Target, a HigA family addiction module antidote protein from Spirochaetota: MDEKFELPKIGDILVEEFLEPLEITPYRLAKDLGVSTSSILDLVHNKRKISVEMALRLSKYFGTTSKFWLNMQNELDLREMQEKLEKELDKIPNCKKTA

Starting nanobody, numbered sequentially along its chain: EVQVVESGGGLVQPGGSLRLSCAASGFTFDDSVEMLAWYRQAPGNQHERVAIITGNGKKFYRDSVKGRFTISRDNAKNTGYLQMNSLKSEDTAVYYCATIHVTVVGDELKLKYWGQGTQVTVSS

A model of the two together, with the target as the first chain:
Amino acid sequence: MDEKFELPKIGDILVEEFLEPLEITPYRLAKDLGVSTSSILDLVHNKRKISVEMALRLSKYFGTTSKFWLNMQNELDLREMQEKLEKELDKIPNCKKTA
Amino acid sequence: EVQVVESGGGLVQPGGSLRLSCAASGFTFDDSVEMLAWYRQAPGNQHERVAIITGNGKKFYRDSVKGRFTISRDNAKNTGYLQMNSLKSEDTAVYYCATIHVTVVGDELKLKYWGQGTQVTVSS
């Protein structure tokens, strides 16, 4: 079966690749990051995007690169939006050079 | 093609040691490899995470292997390692390495790459 029905969301990546394998609860993550539990739950449930501040906290905590979360989010958002806007983007002409 | 291949498994007696290797091809182990992880699966059981090393070298271990196993990576050799000391019969499993980094394959965003596994058998 094709796996292109849905792109993963950033909160799913946080849960499946980090929290579950490391056995860290959202409550523990919030406590260790120094943020509210609701902020973490909103990320886990994909109710908000990762801010620059949150990305830095997560990168420090997990030992990823400083831009990991933002680059991942941008790739996912670009692919999702490109699919949604396909017909509109096809209507945009290439820029022409004229002397 | 981006892939990883495990090696170094074998038969060993309790108390012995093995060093597993995870060789990368199609990409370079650098800071863009955000995690290298080792998993294991015994027959009839689910996969379990054994150890993780992140892009800046932070290491995490399952409690049952802490103090006995050491994860590492050598970026110059494009290889990750799992040093397993003081092996016990319950460590018997197929060991898999996985890497996490963002790649685009055709229209698909791919984040995680698994190897084929290497068998570790600890028996008296």
């Amino acid at each position: 079966m094709d796996e292109k029905f849905e792109l993963p969301k950033i909160g799913d990546i946080l849960v499946e690749e980090f929290l579950e394998p490391l056995e860290i609860t959202p409550y523990r993550l919030a406590k260790d990051l120094g943020v509210s539990t609701s902020s973490i739950l909103d990320l886990v449930h994909n109710k908000r995007k990762i801010s620059v501040e949150m990305a830095l906290r997560l990168s420090k905590y997990f030992g990823t690169t400083s831009k990991f979360w933002l680059n991942m989010q941008n790739e996912l958002d670009l692919r999702e939006m490109q699919e949604k806007l396909e017909k509109e983007l096809d209507k945009i002409p290439n820029c022409k050079k004229t002397a | 093609e981006v892939q990883v291949v495990e090696s170094g498994g074998g038969l060993v007696q309790p108390g012995g040691s093995l060093r597993l290797s995870c060789a990368a091809s199609g990409f370079t182990f650098d800071d863009s490899v955000e995690m290298l992880a080792w998993y294991r699966q015994a027959p009839g059981n689910q996969h379990e995470r054994v150890a993780i090393i992140t892009g800046n070298g932070k290491k995490f271990y399952r409690d049952s292997v802490k103090g006995r196993f050491t994860i590492s990576r050598d970026n110059a050799k494009n290889t990750g390692y799992l040093q397993m000391n003081s092996l016990k019969s319950e460590d018997t499993a197929v060991y898999y390495c996985a890497t996490i980094h963002v790649t685009v394959v055709g229209d698909e965003l791919k984040l995680k790459y698994w190897g084929q596994g290497t068998q570790v058998t600890v028996s008296s």

All structures and binding effects here are computed predictions, not measurements.

## Step 1: I100H/L109Q

I100H/L109Q, in CDR3, was predicted to bind worse than the starting design, which remained the reference. Both changes replaced aliphatic side chains with polar ones, but neither design had a reliable pose from which to explain the loss.

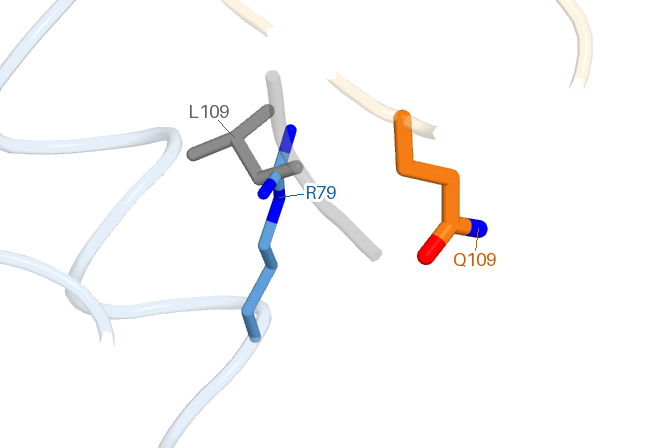
L109Q near target Arg79, with the reference overlaid on the variant's pose (old side chain gray, new orange, target blue). In every panel, a dashed line is a polar contact in that particular model; the discussion ignores those that don't recur across predictions.

## Step 2: G55Y/I100E

G55Y/I100E left predicted binding about the same and was not kept. With a ring added to CDR2 and an acid to CDR3, the binder's placement stayed uncertain.

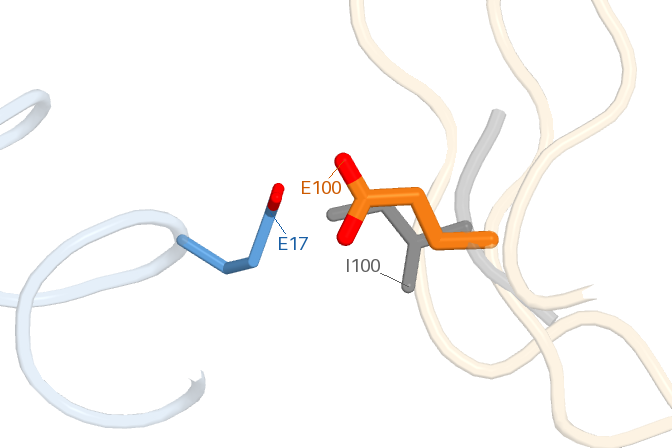
I100E near target Glu17.

## Step 3: I52R/T54S/G55Y

With I52R/T54S/G55Y, computed binding went down. The discarded changes added charge and bulk to CDR2, but there were no dependable contacts to interpret.

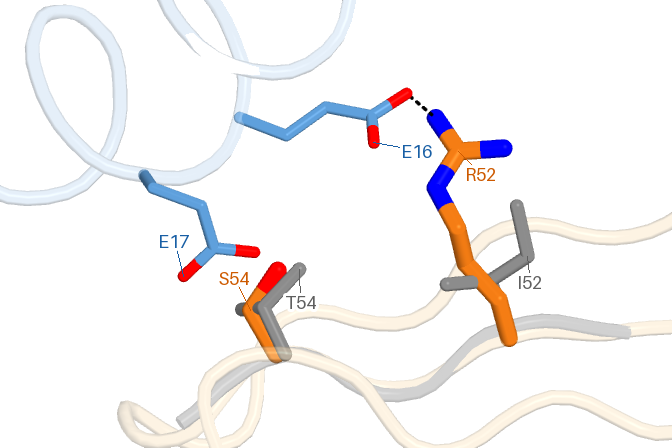
I52R/T54S near target Glu16 and Glu17, overlaid in the variant's pose.

## Step 4: D31L/T54I

D31L/T54I ranked lower than the starting design. Making CDR1 and CDR2 more hydrophobic at these sites did not settle the pose, leaving the drop unexplained.

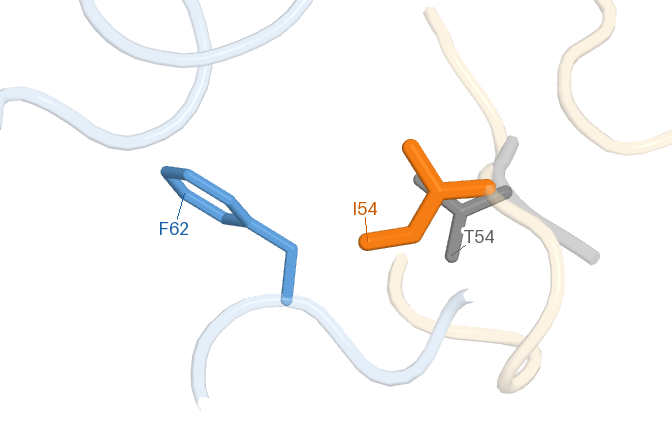
T54I near target Phe62, overlaid in the variant's pose.

## Step 5: D31H/I100K/L109P

D31H/I100K/L109P weakened predicted binding and was dropped. CDR1 lost an acid, while CDR3 gained a positive charge and a backbone-restricting proline. No trustworthy pose showed which mattered.

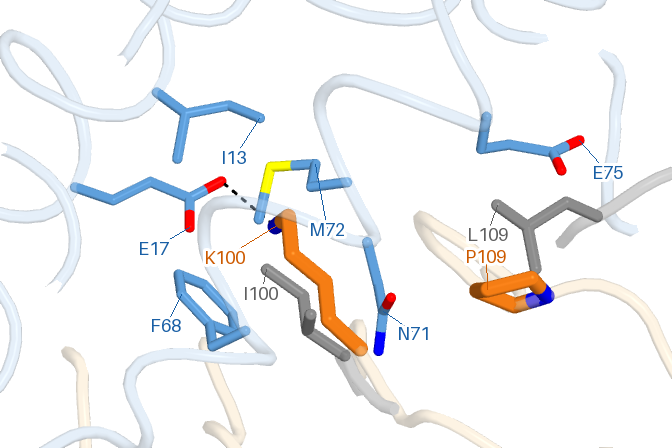
I100K/L109P near target Glu17, Phe68 and Met72, overlaid in the variant's pose.

## Step 6: E108N/L109I

E108N/L109I ranked about level with the starting design, which stayed the reference. Removing a charge and reshaping an aliphatic side chain in CDR3 left the pose unresolved.

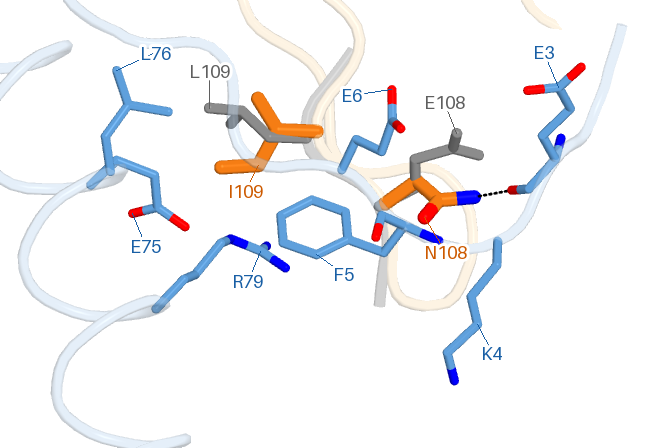
E108N/L109I near target Phe5, Leu76 and Arg79.

## Step 7: L109F/L111Y

L109F/L111Y was predicted to bind better and became the reference. With two CDR3 leucines replaced by aromatics, a credible pose emerged. Binder Phe109 lay against target Leu7, Met72, Glu75 and Arg79, while binder Tyr111 met target Pro8, Ile13 and Met72. The broader rings probably covered this largely nonpolar patch better than leucine, though neither could be credited alone.

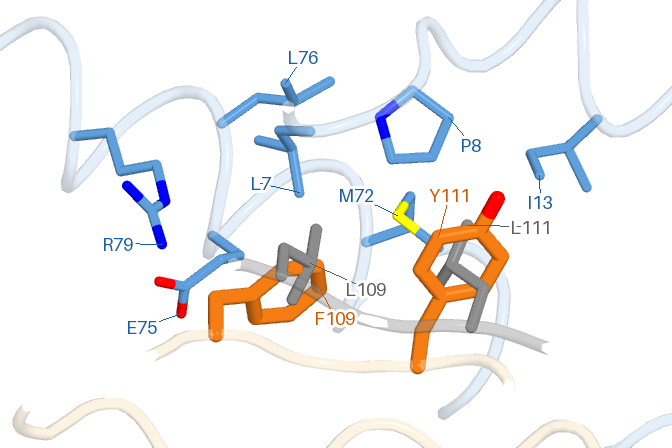
L109F/L111Y among target Leu7, Pro8, Ile13, Met72 and Arg79.

## Step 8: N56G/V105T/Y111L

N56G/V105T/Y111L was less likely to bind, by the model, and was set aside. The pose became uncertain again. In the reference, CDR2 Asn56 had made a backbone hydrogen bond to target Gly63, and CDR3 Val105 had no lasting contact. Taking the binder's Tyr111 ring away from target Pro8, Ile13 and Met72 was a plausible cause, but was not tested separately.

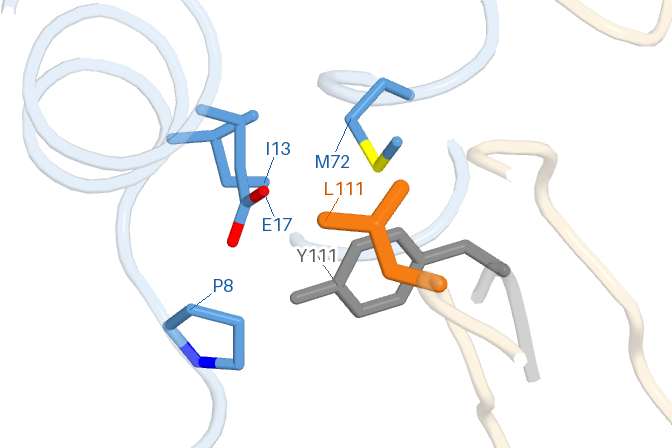
Y111L near target Pro8, Ile13 and Met72.

## Step 9: E34D/V105W

E34D/V105W made little difference to computed binding, so the reference stood. In CDR1, Glu34 had touched target Thr64, Thr65 and Phe68, hydrogen bonding to both the backbone and side chain of Thr65. The shorter aspartate kept only the side-chain bond and the Phe68 contact. Gains and losses elsewhere may have evened things out. CDR3 Trp105, like the valine before it, found no stable partner.

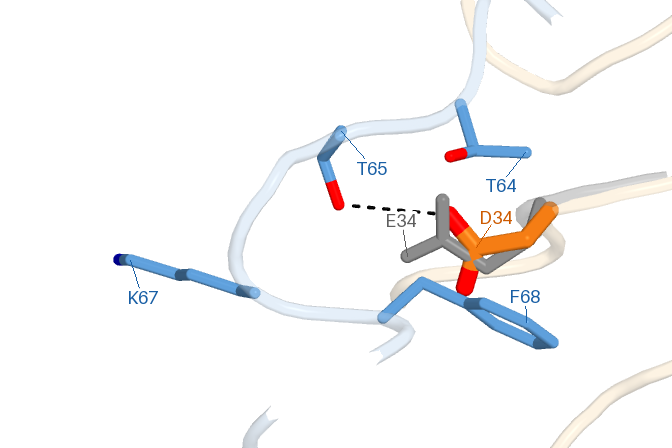
E34D near target Thr64, Thr65 and Phe68.

## Step 10: E34Q/F60N

E34Q/F60N made predicted binding much stronger, and both changes were carried forward. CDR1 Gln34 retained contact with target Thr64 and Phe68 and the bond to the Thr65 backbone, now without a charge. CDR2 Asn60 rested on target Leu22, as phenylalanine had, and added a hydrogen bond to the Pro21 backbone.

The pose also shifted: binder Asn56 exchanged its bond with target Gly63 for bonds to the Lys60 and Tyr61 backbones, and framework Arg49 lost its salt bridge to target Glu17. Neutral amides may suit these sites because they can bond to exposed backbone without burying a charge, but their separate contributions were unknown.

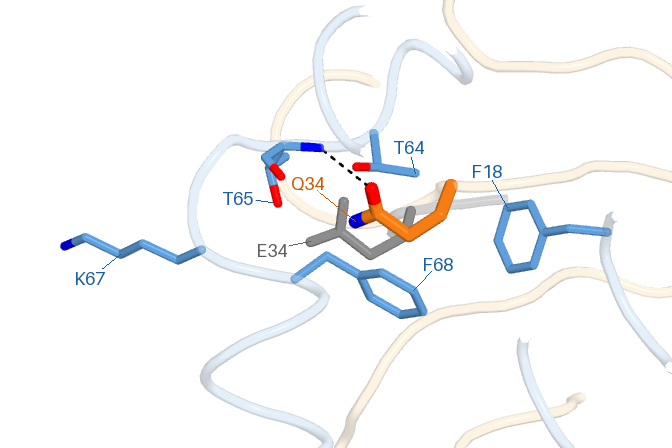
E34Q near target Thr64, Thr65 and Phe68.

## Step 11: Q34L/F109E/K110Y

Q34L/F109E/K110Y ranked far lower and was discarded. No reliable pose remained. Leucine could not reproduce the bond from binder Gln34 to target Thr65, and glutamate put a charge where the binder's ring had met target Leu7, Met72 and Leu76. Either could have contributed. CDR3 Lys110 had no persistent contact to lose.

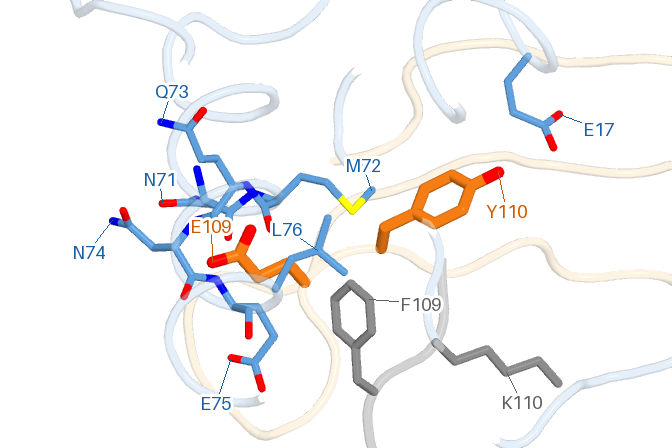
F109E/K110Y near target Met72, Glu75 and Leu76, overlaid in the reference's pose.

## Step 12: N60H/F109H/K112G

With N60H/F109H/K112G, computed binding fell sharply, leaving the reference in place. The binder adopted a different pose in which none of the new residues held a contact. Gone were Asn60's bond to target Pro21, the packing of binder Phe109, and the salt bridge from CDR3 Lys112 to target Glu17. The cost could not be divided among them.

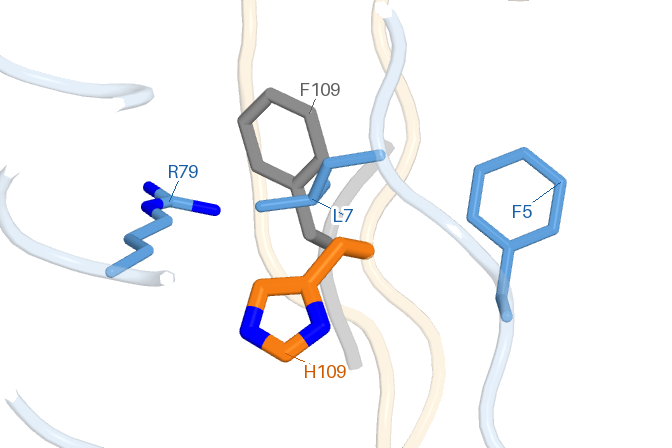
F109H near target Phe5, Leu7 and Arg79, overlaid in the variant's pose.

## Step 13: G55R/I100L

G55R/I100L ranked higher and became the reference. CDR2 Gly55 had only grazed target Phe62 and Gly63, whereas arginine lay along Gly63, Thr64 and Thr65 and hydrogen bonded to the Gly63 backbone. CDR3 Leu100 kept isoleucine's contacts with target Glu17 and Phe68 and also reached Phe18.

Binder Gln34 gained a bond to the target's Thr65 side chain, although binder Asn56 lost its bonds and framework Trp114 left target Met1. Fuller coverage of the loop and nearby aromatics probably outweighed those losses.

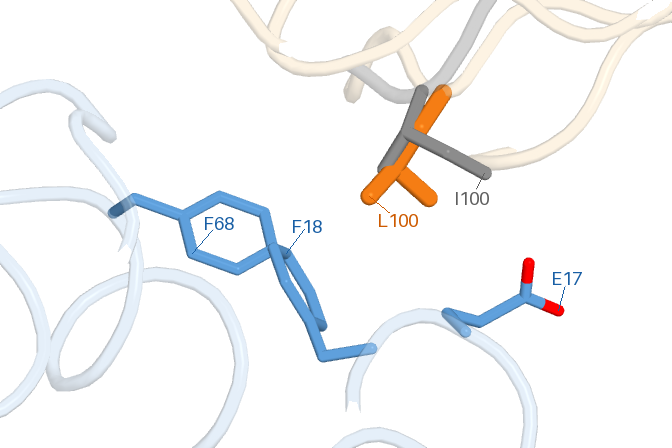
I100L near target Glu17, Phe18 and Phe68.

## Step 14: Q34L/R55N

Q34L/R55N was predicted to bind much worse and was not kept. Binder Leu34 still touched target Thr64 and Phe68 but made no hydrogen bonds to Thr65. Binder Asn55 kept the bond to target Gly63 but fell short of Thr64 and Thr65. Both changes thus withdrew from Thr65, suggesting that it mattered more than the bonds gained elsewhere, to target Tyr61 and Glu23.

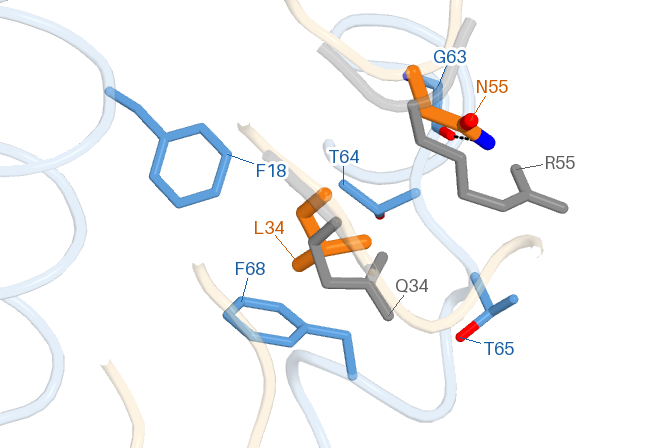
Q34L/R55N near target Gly63, Thr64, Thr65 and Phe68.

## Step 15: M35A/N56G/V102L

For M35A/N56G/V102L, computed binding went up, giving a new reference. CDR1 Ala35 only brushed target Phe18, which methionine had lain against, while CDR2 Thr54 gained that contact. Binder Gly56 traded asparagine's contact with target Gly63 for a backbone-to-backbone bond with Phe62, whose backbone also bonded to binder Thr54. CDR3 Leu102 met target Asn71 and Met72, where valine had met Phe68 and Met72.

The smaller residues may have let CDR2 settle closer. N56G had also been in the lower-ranked step 8, so it was no guarantee of improvement.

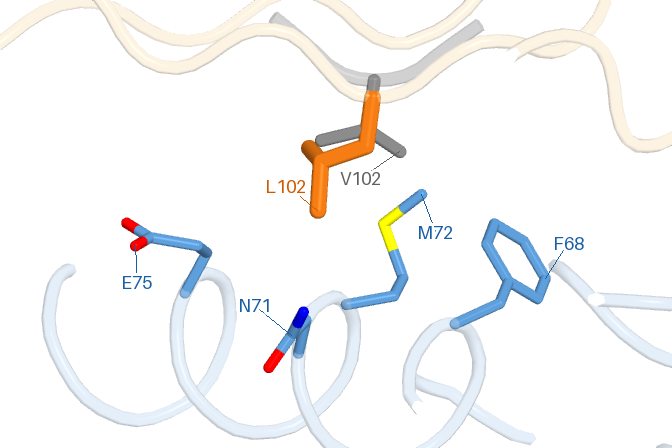
V102L near target Phe68, Asn71 and Met72.

## Step 16: K58G/N60F/K112H

K58G/N60F/K112H was far less likely to bind, by the model, and was dropped. CDR2 Gly58 lost lysine's contact with target Tyr61. Binder Phe60 still touched target Leu22 but gave up asparagine's bonds to Pro21 and Glu23. In CDR3, His112 replaced the salt bridge to target Glu17 with a hydrogen bond. These losses probably added up.

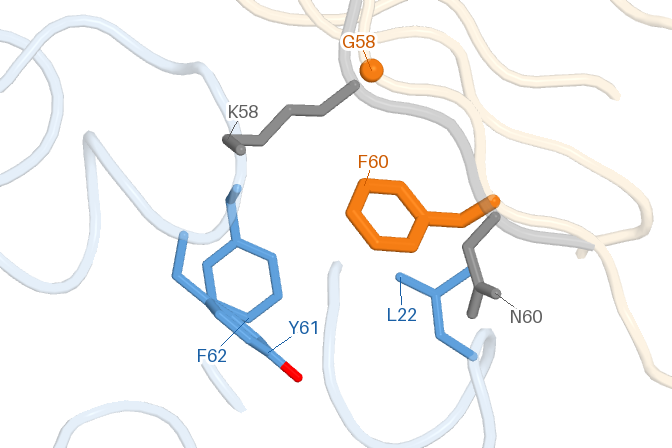
K58G/N60F near target Leu22, Tyr61 and Phe62, overlaid in the variant's pose.

## Step 17: G56H/L100T/F109W

After G56H/L100T/F109W, predicted binding was much weaker, and the reference held. The variant could not be placed reliably, so explanations were tentative. Binder His56 may have disturbed the backbone pairing with target Phe62, and Thr100 offered less nonpolar surface to target Phe18 and Phe68. Tryptophan may have been too large for phenylalanine's place beside target Leu7, Leu76 and Arg79.

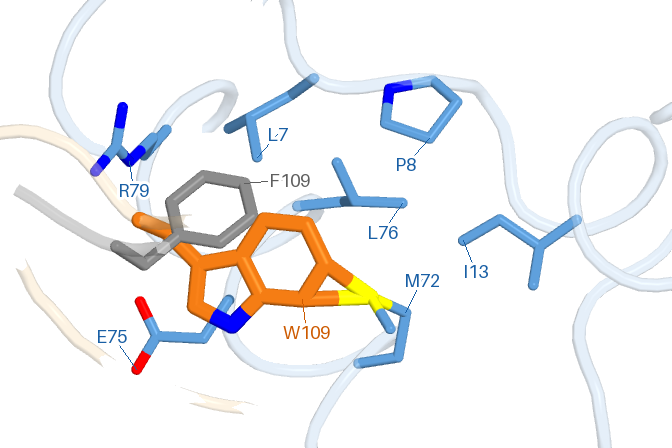
F109W near target Leu7, Met72, Leu76 and Arg79.

## Step 18: V104N/D107Y/E108Y

V104N/D107Y/E108Y, all in CDR3, ranked lower and was not adopted. Binder Asn104 only skimmed target Glu75, against which valine had rested. Binder Tyr107 preserved the backbone bond to target Arg79, and Tyr108, replacing a scarcely engaged glutamate, gained contact with target Phe5 and a backbone bond to Arg79. Binder Tyr111 lost target Met72. These mixed contacts did not clearly explain the decline, though removing two acids near the arginine may have contributed.

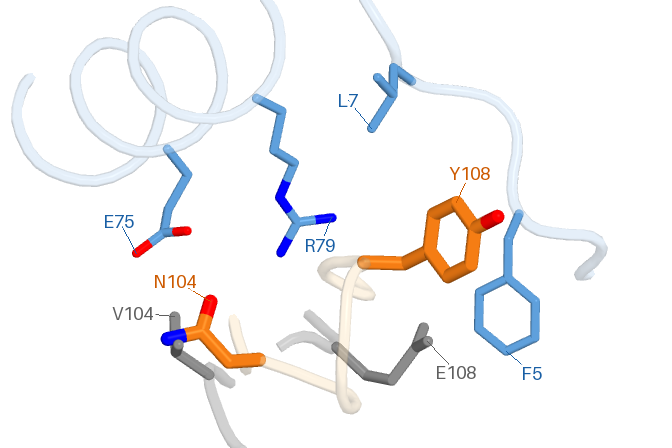
V104N/E108Y near target Phe5, Glu75 and Arg79.

## What the predictions favor

The best design came from step 15. It carried E34Q/M35A/G55R/N56G/F60N/I100L/V102L/L109F/L111Y, had a confidently modeled interface, and was predicted to bind far better than the start.

Its sequence: EVQVVESGGGLVQPGGSLRLSCAASGFTFDDSVQALAWYRQAPGNQHERVAIITRGGKKNYRDSVKGRFTISRDNAKNTGYLQMNSLKSEDTAVYYCATLHLTVVGDEFKYKYWGQGTQVTVSS

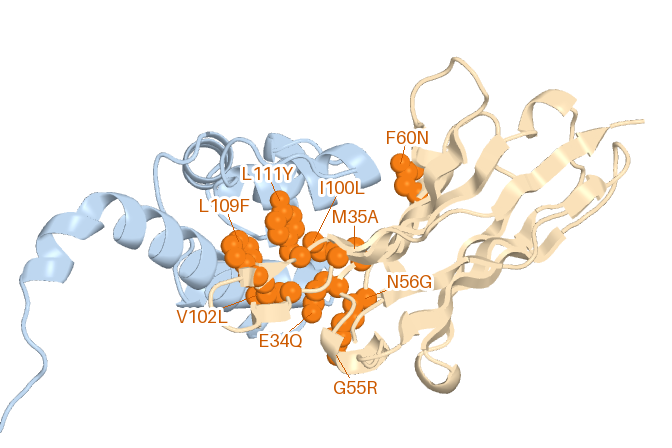
The final complex, with the target pale blue, the binder pale orange and side chains differing from the start as orange spheres.

The predictions favor nonpolar packing from CDR3: Phe109 against target Leu7, Leu76 and Arg79, Tyr111 against target Pro8, Ile13 and Met72, Leu100 against target Phe18 and Phe68, and Leu102 against target Asn71 and Met72. Alongside these, binder Lys112 supplies a positive charge for target Glu17.

From CDR1 and CDR2, they favor hydrogen bonds to the target's backbone. Neutral amides at binder positions 34 and 60 reach target Thr65 and Pro21, a long arginine at binder position 55 follows target Gly63 to Thr65, and small residues at binder positions 35 and 56 appear to leave room for bonding to target Phe62.

They argue against leucine at binder position 34, rings at 60, shortening Arg55, Lys58 or Lys112, and replacing Phe109 with a polar residue or tryptophan. Every step combined changes, so each single-position preference remains an inference.